An arginine on a helix marks this site on the RCK N-terminal domain-containing protein from Alicyclobacillus, between a short loop and a largely hydrophobic surface edged by acidic residues. The structures and binding effects below are model predictions, so experiments could show something different.

Target: MTIRMLVAAFHPESQRYVKFATESGMIVRVLDCVESEHKRLVRRFGDAVLTVRGTRGEVRKTVAAEGFEVAVVHEGEDFVLTALITQSLREAGVPLVVVVTSDITRAAMYRKLGAHQVIAADSEDEAWSALEGMLPNFATA

Starting binder: MSTEEEAKEFFDSLLEKIKFSPEERKALKKAKKEAIEEGLYLASEIAMKLLQVLASQDIPLSLGKKVHEFMKENLPEFFEEQ

Predicted structure:
């Protein structure tokens, strides 16, 4: 009934996904797996922050235990982290893993790494418009 | 031969400069062998092979940053949008 969304956005302007998802009635968590971003994420998102440290396996276990219907991975500067998190979310059993990239030529690579959908977008607003069309049922009530 | 050397040199240097667990090293050596056998030489091909093998392992998240910096230095073409 209520959609649970995980936001894994690895750039500083990821605030809009949380706003849009909350306004749409979703429960939103923000993945915190980059130590240098911890204070910023907690200050901005408070209790919505889902902090994970350690290995890819810890991400998989923590995300699987909480349970999400959708995850949005917004490509950051650390390409390897983006790729590893995408695969970890797929392994955690998230049924819709969406990667947002500014470079559509990377779409095939992200799909091979586990993304169900890849959105090419230059902004979070543009990405959200596309994402909304992918979400099951709550948009069509 | 030079294309074959690209993948070999990349993986050899990676294994030398970054400390991986014994299981990770084994997987990376297998990936190196596969890259050579498949004739991979483009930065995108080598990067994909590396990412797929790392994604098959329970690597520390902090290790991802080290690998990223290594890729920027040794596969700069993969990151260029210029």
């Amino acid at each position: 009934m209520t959609i649970r969304m995980l936001v894994a956005a690895f750039h500083p302007e990821s605030q809009r996904y949380v706003k849009f998802a909350t306004e749409s009635g979703m429960i939103v968590r923000v993945l915190d797996c980059v130590e240098s971003e911890h204070k910023r994420l907690v200050r901005r998102f408070g209790d919505a922050v889902l902090t994970v440290r350690g290995t890819r396996g810890e991400v998989r276990k923590t995300v699987a235990a909480e349970g999400f219907e959708v995850a949005v991975v917004h490509e950051g500067e650390d390409f390897v982290l983006t790729a590893l998190i995408t695969q970890s979310l797929r392994e955690a059993g998230v049924p819709l893993v969406v990667v947002v990239t500014s470079d559509i030529t990377r779409a095939a690579m992200y799909r091979k790494l586990g993304a169900h959908q890849v959105i090419a977008a230059d902004s979070e607003d543009e990405a959200w418009s596309a994402l909304e069309g992918m979400l099951p049922n709550f948009a069509t009530a | 031969m030079s294309t074959e050397e690209e993948a070999k040199e990349f993986f050899d240097s990676l294994l030398e400069k970054i400390k991986f667990s014994p299981e990770e090293r084994k997987a990376l050596k297998k990936a190196k062998k596969e890259a050579i056998e498949e004739g991979l030489y483009l930065a995108s091909e080598i990067a994909m092979k590396l990412l797929q093998v790392l994604a098959s392992q329970d690597i520390p998240l902090s290790l991802g940053k080290k690998v990223h910096e290594f890729m920027k230095e040794n596969l700069p073409e993969f990151f260029e949008e210029q």

The 82-residue minibinder docks mainly through helices 3 and 4 and the loop between them, which hydrogen-bonds to that arginine, the target's Arg56. Each step mutates the baseline, meaning the best binder so far.

## Step 1: D58Y+L61M+K65R

Binder Asp58 hydrogen-bonds to the backbone of target Gly57, Leu61 lies against the target's Gly54 to Arg56 stretch, and Lys65 grazes target Asp78. Predicted binding after these mutations is far worse than the baseline's. No reliable docking emerges. Disturbing both ends of the connecting loop may be responsible, but the mutations cannot be separated.

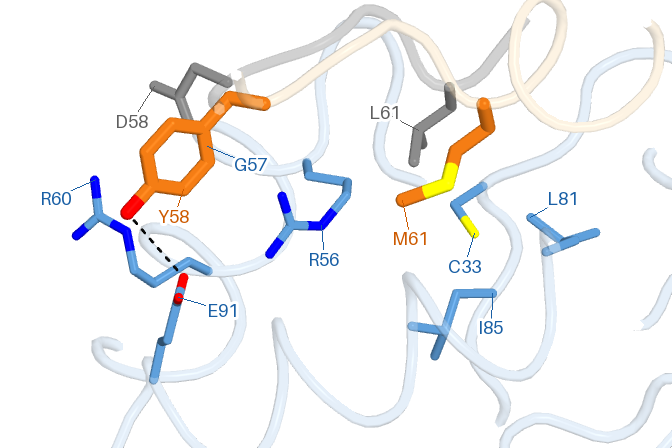
L61M and D58Y near target Arg56, Gly57 and Leu81, with old side chains gray, new ones orange and target residues blue. The close-ups each come from a single predicted structure, whose polar contacts are dashed; only those that persist from model to model count as bonds in the text.

## Step 2: Q52Y

Gln52, on binder helix 3, only brushes target Lys112. Given Q52Y, predicted binding stays about level. The ring rests against Lys112, but binder Asp58 and Leu61 lose contacts, perhaps cancelling the gain. The baseline is kept.

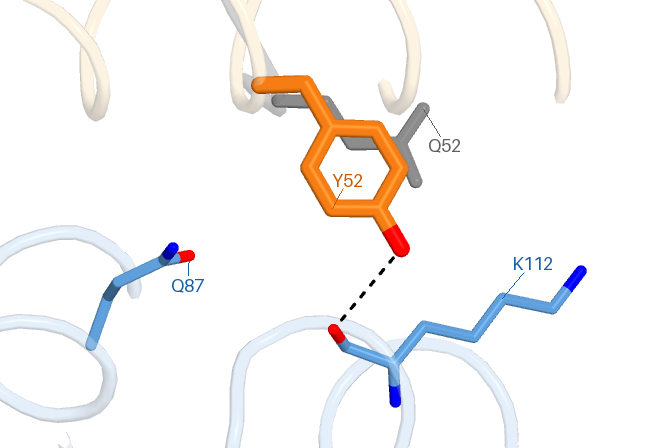
Q52Y with target Gln87 and Lys112.

## Step 3: A55L+L61Q+F78L

Binder Ala55 touches target Gln87, Leu61 sits by target Gly54, and Phe78, in the tail, meets target Phe79 and Met109. Against the baseline, this variant is predicted to bind far more weakly. Its placement is uncertain. A polar glutamine plausibly suits Leu61's greasy surroundings poorly, though either other mutation could contribute.

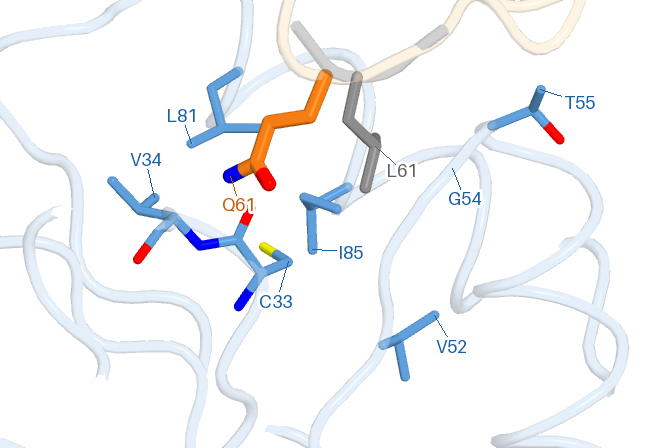
L61Q, laid onto the earlier design's pose, near target Gly54, Leu81 and Ile85.

## Step 4: L51R+I59V+P60V

Binder Leu51 nestles among target Phe79, Val80, Ala83 and Leu113. In the binder's loop, Ile59 contacts target Arg56 and Leu84, while Pro60 skims Gly54 and Thr55. Binding is predicted to be far worse than the baseline's, and the model settles on no clear arrangement. Burying arginine's charge in a hydrophobic patch is the likeliest cost.

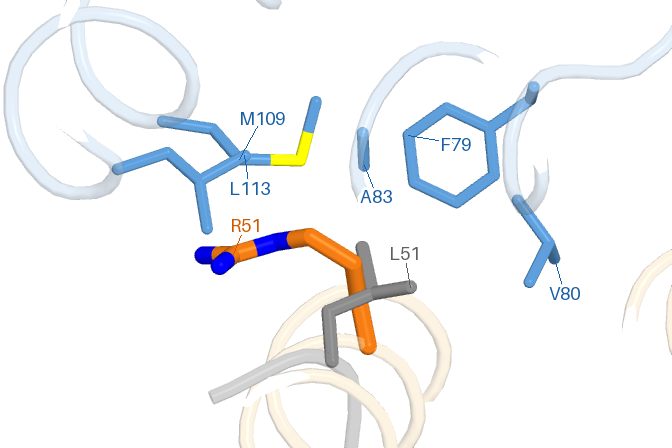
L51R with target Phe79, Val80, Ala83 and Leu113.

## Step 5: A55M

Ala55, near the end of binder helix 3, touches target Gln87 and makes a backbone hydrogen bond to Arg56. With A55M, predicted binding rises, and this becomes the baseline. Methionine keeps both contacts and reaches target Ala83, Leu84 and Leu113, probably filling hydrophobic space that alanine leaves empty.

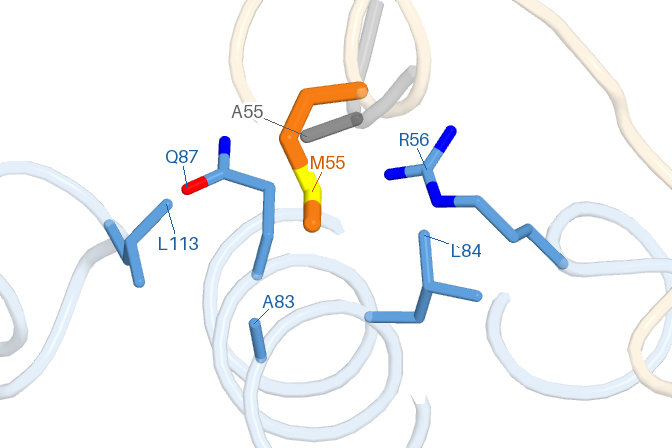
A55M with target Arg56, Ala83, Leu84, Gln87 and Leu113.

## Step 6: M71Y

Met71, on binder helix 4, lightly touches target Phe79 and Val80. The variant is expected to bind far more weakly than the baseline. Tyrosine finds no lasting contact, and binder Met48, Asp58 and Ile59 each lose some packing. The rigid ring may fit badly here and shift the binder.

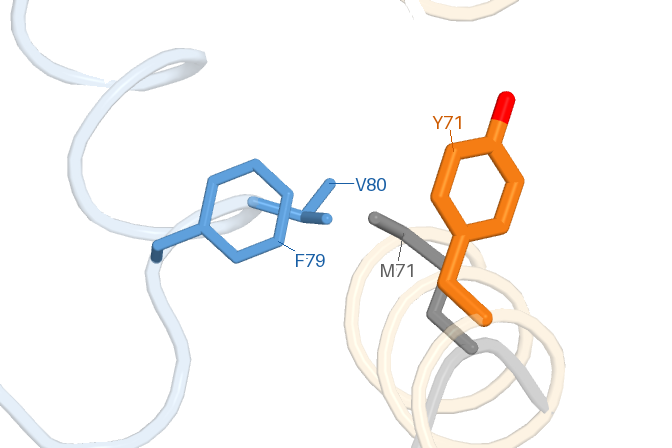
M71Y with target Phe79 and Val80.

## Step 7: M55L+D58E+I59P

Binder Met55 fills the space by target Leu84, Asp58 hydrogen-bonds to target Thr55 and Gly57, and Ile59 pairs backbones with target Arg56. Computed binding is far worse than the baseline's. Glutamate trades its hydrogen bonds for a salt bridge to target Arg60, proline loses the backbone pairing, and leucine misses target Ala83 and Leu113. The new bridge apparently cannot cover these losses.

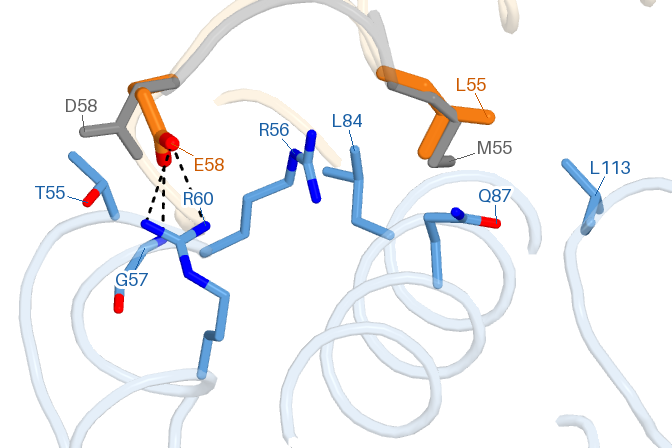
M55L and D58E with target Thr55, Arg56, Arg60 and Leu84.

## Step 8: M55V+G64S+K65R

Binder Met55 contacts target Ala83, Leu84, Gln87 and Leu113. On helix 4, Gly64 and Lys65 only graze the area around target Asp78. Given these mutations, predicted binding rises, and all three enter the baseline.

Valine keeps most of methionine's contacts. Serine hydrogen-bonds to target Asp78 and fits against Val80 and Leu81, while arginine forms a salt bridge with target Glu77 and a backbone hydrogen bond to Asp78. Better pairing with this acidic edge may explain the gain, though no mutation is isolated.

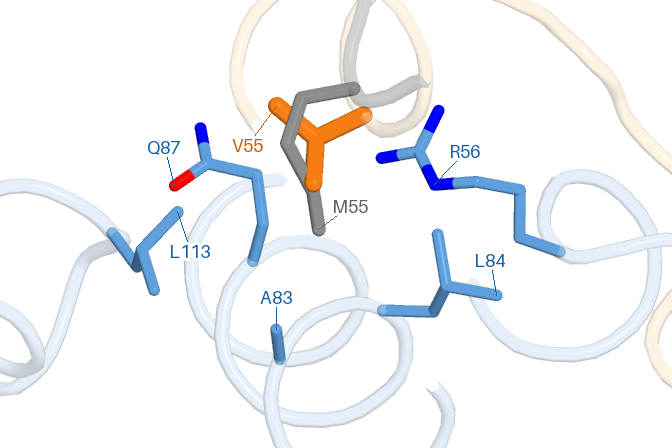
M55V with target Arg56, Leu84, Gln87 and Leu113.

## Step 9: V55I+D58A+I59S

Binder Val55 touches target Leu84, Gln87 and Leu113, while Asp58 and Ile59 grip the target's Thr55 to Gly57 stretch. This variant is predicted to bind more weakly than the baseline. Isoleucine loses Leu84 and Leu113, and alanine and serine make only glancing contact. The shortened loop side chains probably give up too much anchoring.

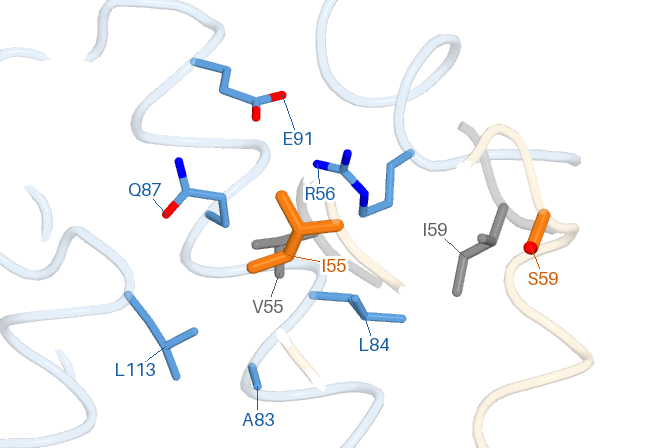
V55I and I59S with target Arg56, Leu84 and Gln87.

## Step 10: L54G+S56T+F79Y

On binder helix 3, Leu54 skims target Arg56, Val80 and Leu84, and Ser56 has no regular partner. The binder's Phe79 brushes the target's Phe79 and Arg106. Modelled binding is far worse than the baseline's, with no dependable docking. Glycine may destabilize the helix, but the cause is unresolved.

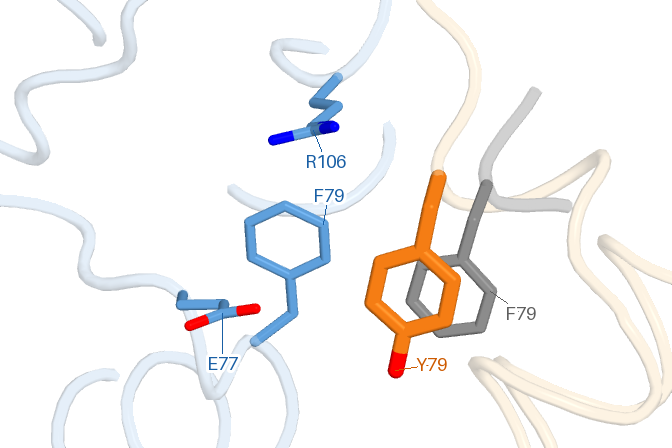
F79Y with target Glu77, Phe79 and Arg106.

## Step 11: L54A

Here binder Leu54, with its light contacts to target Arg56, Val80 and Leu84, changes alone. Given L54A, predicted binding drops sharply. Alanine just reaches Leu84, binder Gln57 and Ile59 lose their hydrogen bonds to Arg56, and Arg65 loses its salt bridge. Since alanine favors helices, the likely problem is lost bulk that supports the binding surface, which would also fit the glycine variant.

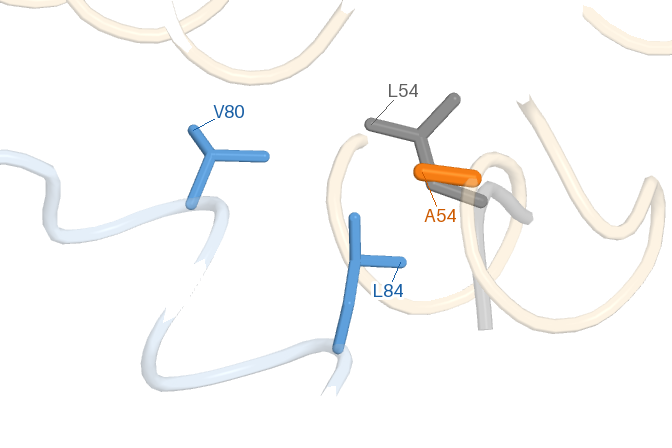
L54A with target Val80 and Leu84.

## Step 12: I59P+H68K+P76E

Binder Ile59 contacts target Arg56 and Leu84. His68 hydrogen-bonds to the backbone of target Glu77 and Phe79, and Pro76 stays clear of the target. Compared with the baseline, the variant is expected to bind more weakly. Proline retains the backbone bond this time, and Glu76 gains no partner. Lysine preserves histidine's packing without its hydrogen bonds, a plausible source of the loss.

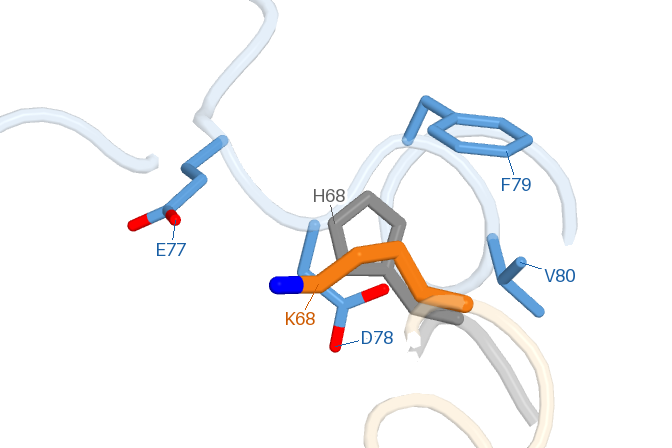
H68K with target Glu77, Asp78, Phe79 and Val80.

## Step 13: V67L

Val67, on binder helix 4, rests against target Val80. Predicted binding after V67L is on par with the baseline's. Leucine makes the same contact while bonds around target Arg56 reshuffle. Either aliphatic side chain seems adequate, and valine stays.

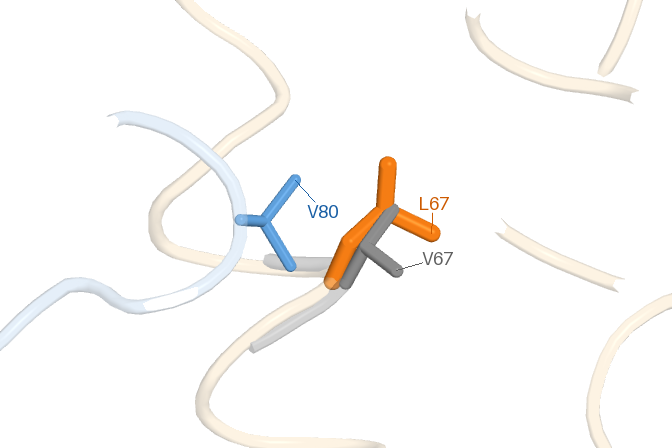
V67L with target Val80.

## Step 14: S64M

Binder Ser64 hydrogen-bonds to target Asp78 and lies against Val80 and Leu81. With S64M, computed binding falls steeply. Methionine also reaches target Arg56 and Leu84, but the hydrogen bond disappears, as do binder Arg65's bonds to the acidic edge. A long side chain probably wedges helix 4 away where glycine or serine lets it sit close.

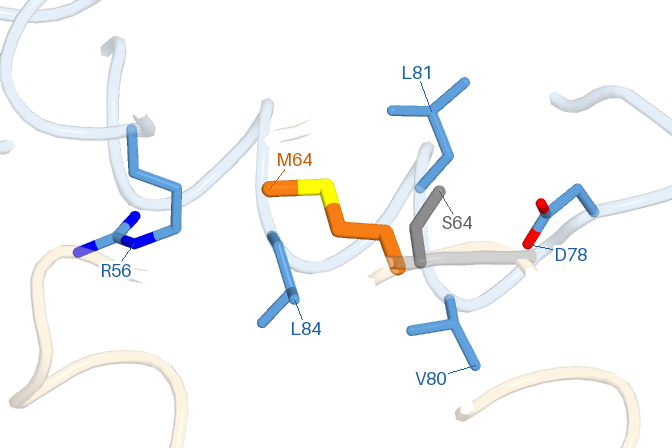
S64M with target Arg56, Asp78, Val80, Leu81 and Leu84.

## Step 15: R65V

Binder Arg65 has a salt bridge to target Glu77 and a backbone hydrogen bond to Asp78. Variant and baseline are predicted to bind about equally. Valine keeps only the backbone bond, and binder Glu69 no longer sits near the like-charged Glu77. The bridge therefore looks dispensable, although arginine stays in the baseline.

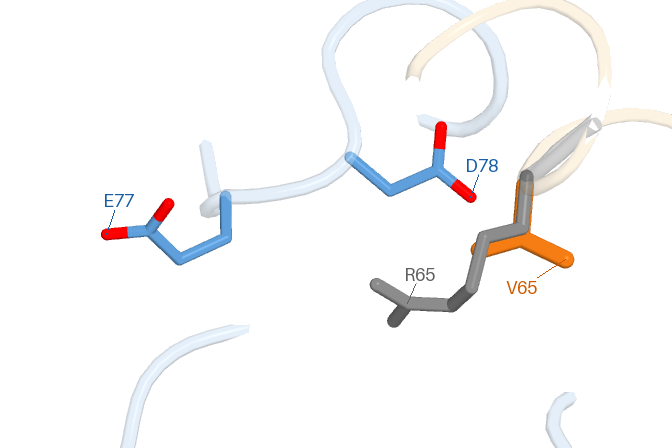
R65V with target Glu77 and Asp78.

## Step 16: V55E+R65D+H68A

Binder Val55 touches target Leu84, Gln87 and Leu113, while Arg65 and His68 bond to the target's Glu77 to Phe79 stretch. Predicted binding is far worse than the baseline's. Glutamate loses both leucines, aspartate brings negative charge to an acidic edge, and alanine gives up histidine's hydrogen bonds. Each could be costly.

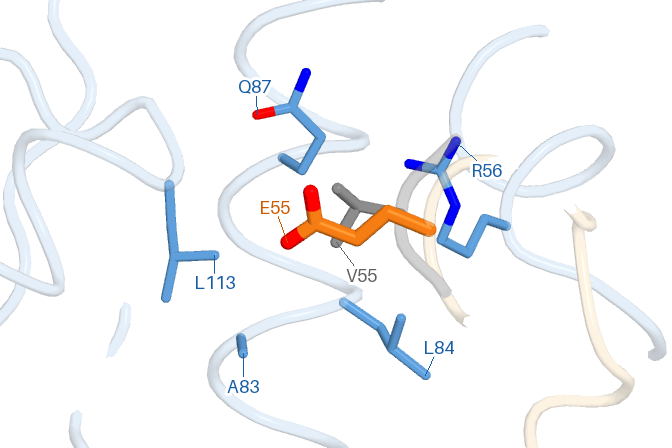
V55E with target Arg56, Leu84, Gln87 and Leu113.

## Step 17: F11W+E45K+Q52W

Binder Phe11, on helix 1, and Glu45 and Gln52, on helix 3, have no persistent target contacts. Given these mutations, predicted binding rises, and all three join the baseline.

Trp52 lies across target Gln87 and Leu113, and binder Asp58 gains a salt bridge to target Arg56, although binder Gln57 and Ile59 lose their backbone bonds to it. Trp11 and Lys45 stay off the target. The broad indole may help by covering surface that tyrosine does not reach in step 2, but indirect effects of the other mutations remain possible.

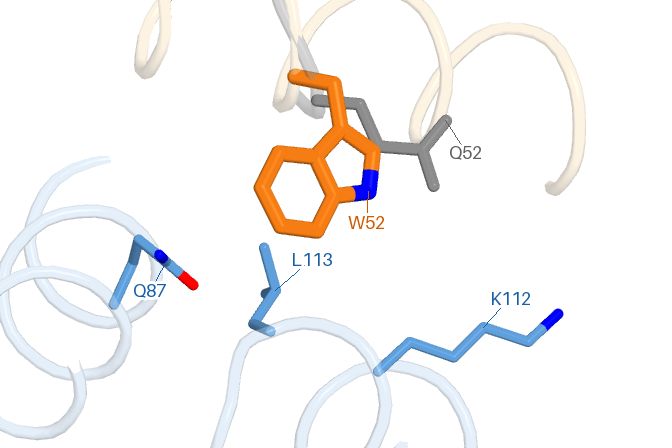
Q52W with target Gln87, Lys112 and Leu113.

## Step 18: L51F+D58N+I59L

Binder Leu51 contacts target Phe79 and Ala83, Asp58 pairs with target Arg56, and Ile59 leans on target Leu84. The variant is predicted to bind far more weakly than the baseline. Phenylalanine adds target Val80 and Met109, and asparagine keeps the hydrogen bonds but loses the salt bridge. Leucine swaps Leu84 for a backbone bond to Arg56. Crowding or the lost charge could be to blame, but the contacts do not settle it.

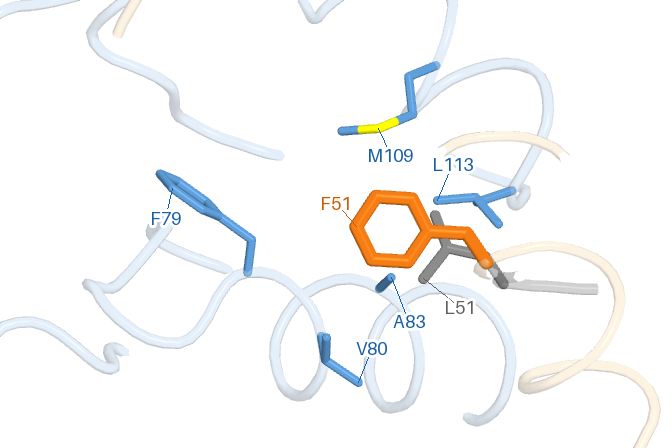
L51F with target Phe79, Val80, Ala83 and Met109.

## What the target wants

The best design comes from step 17 and carries F11W+E45K+Q52W+A55V+G64S+K65R. It is predicted to bind far better than the starting binder, with a confidently modelled interface.

Final binder: MSTEEEAKEFWDSLLEKIKFSPEERKALKKAKKEAIEEGLYLASKIAMKLLWVLVSQDIPLSLSRKVHEFMKENLPEFFEEQ

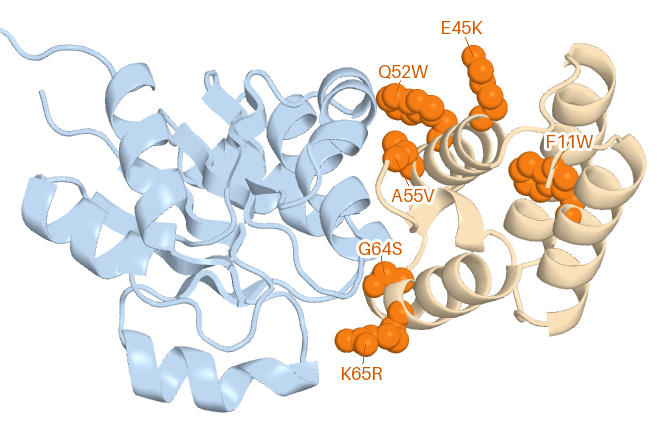
The final complex, with the target pale blue, the binder pale orange and side chains that differ from the start as orange spheres.

The predictions favor a hydrophobic face on binder helix 3. Met48 and Leu51 cover the surface around target Met109 and Phe79, position 55 takes methionine or valine, and the best design adds tryptophan at 52. Leu54 appears to need its bulk despite making little direct contact.

Around target Arg56, they favor keeping binder Asp58, Ile59 and Leu61, although these change only in combinations. On helix 4, they favor a small residue such as serine at 64, valine or leucine at 67, His68 for its bonds to the target backbone, and methionine over tyrosine at 71. Position 65 accepts arginine or valine.

The changes to avoid, by these predictions, are added bulk at binder positions 64 and 71, a smaller side chain at 54, and probably charges at 51 or 55, where the target offers mostly hydrophobic surface.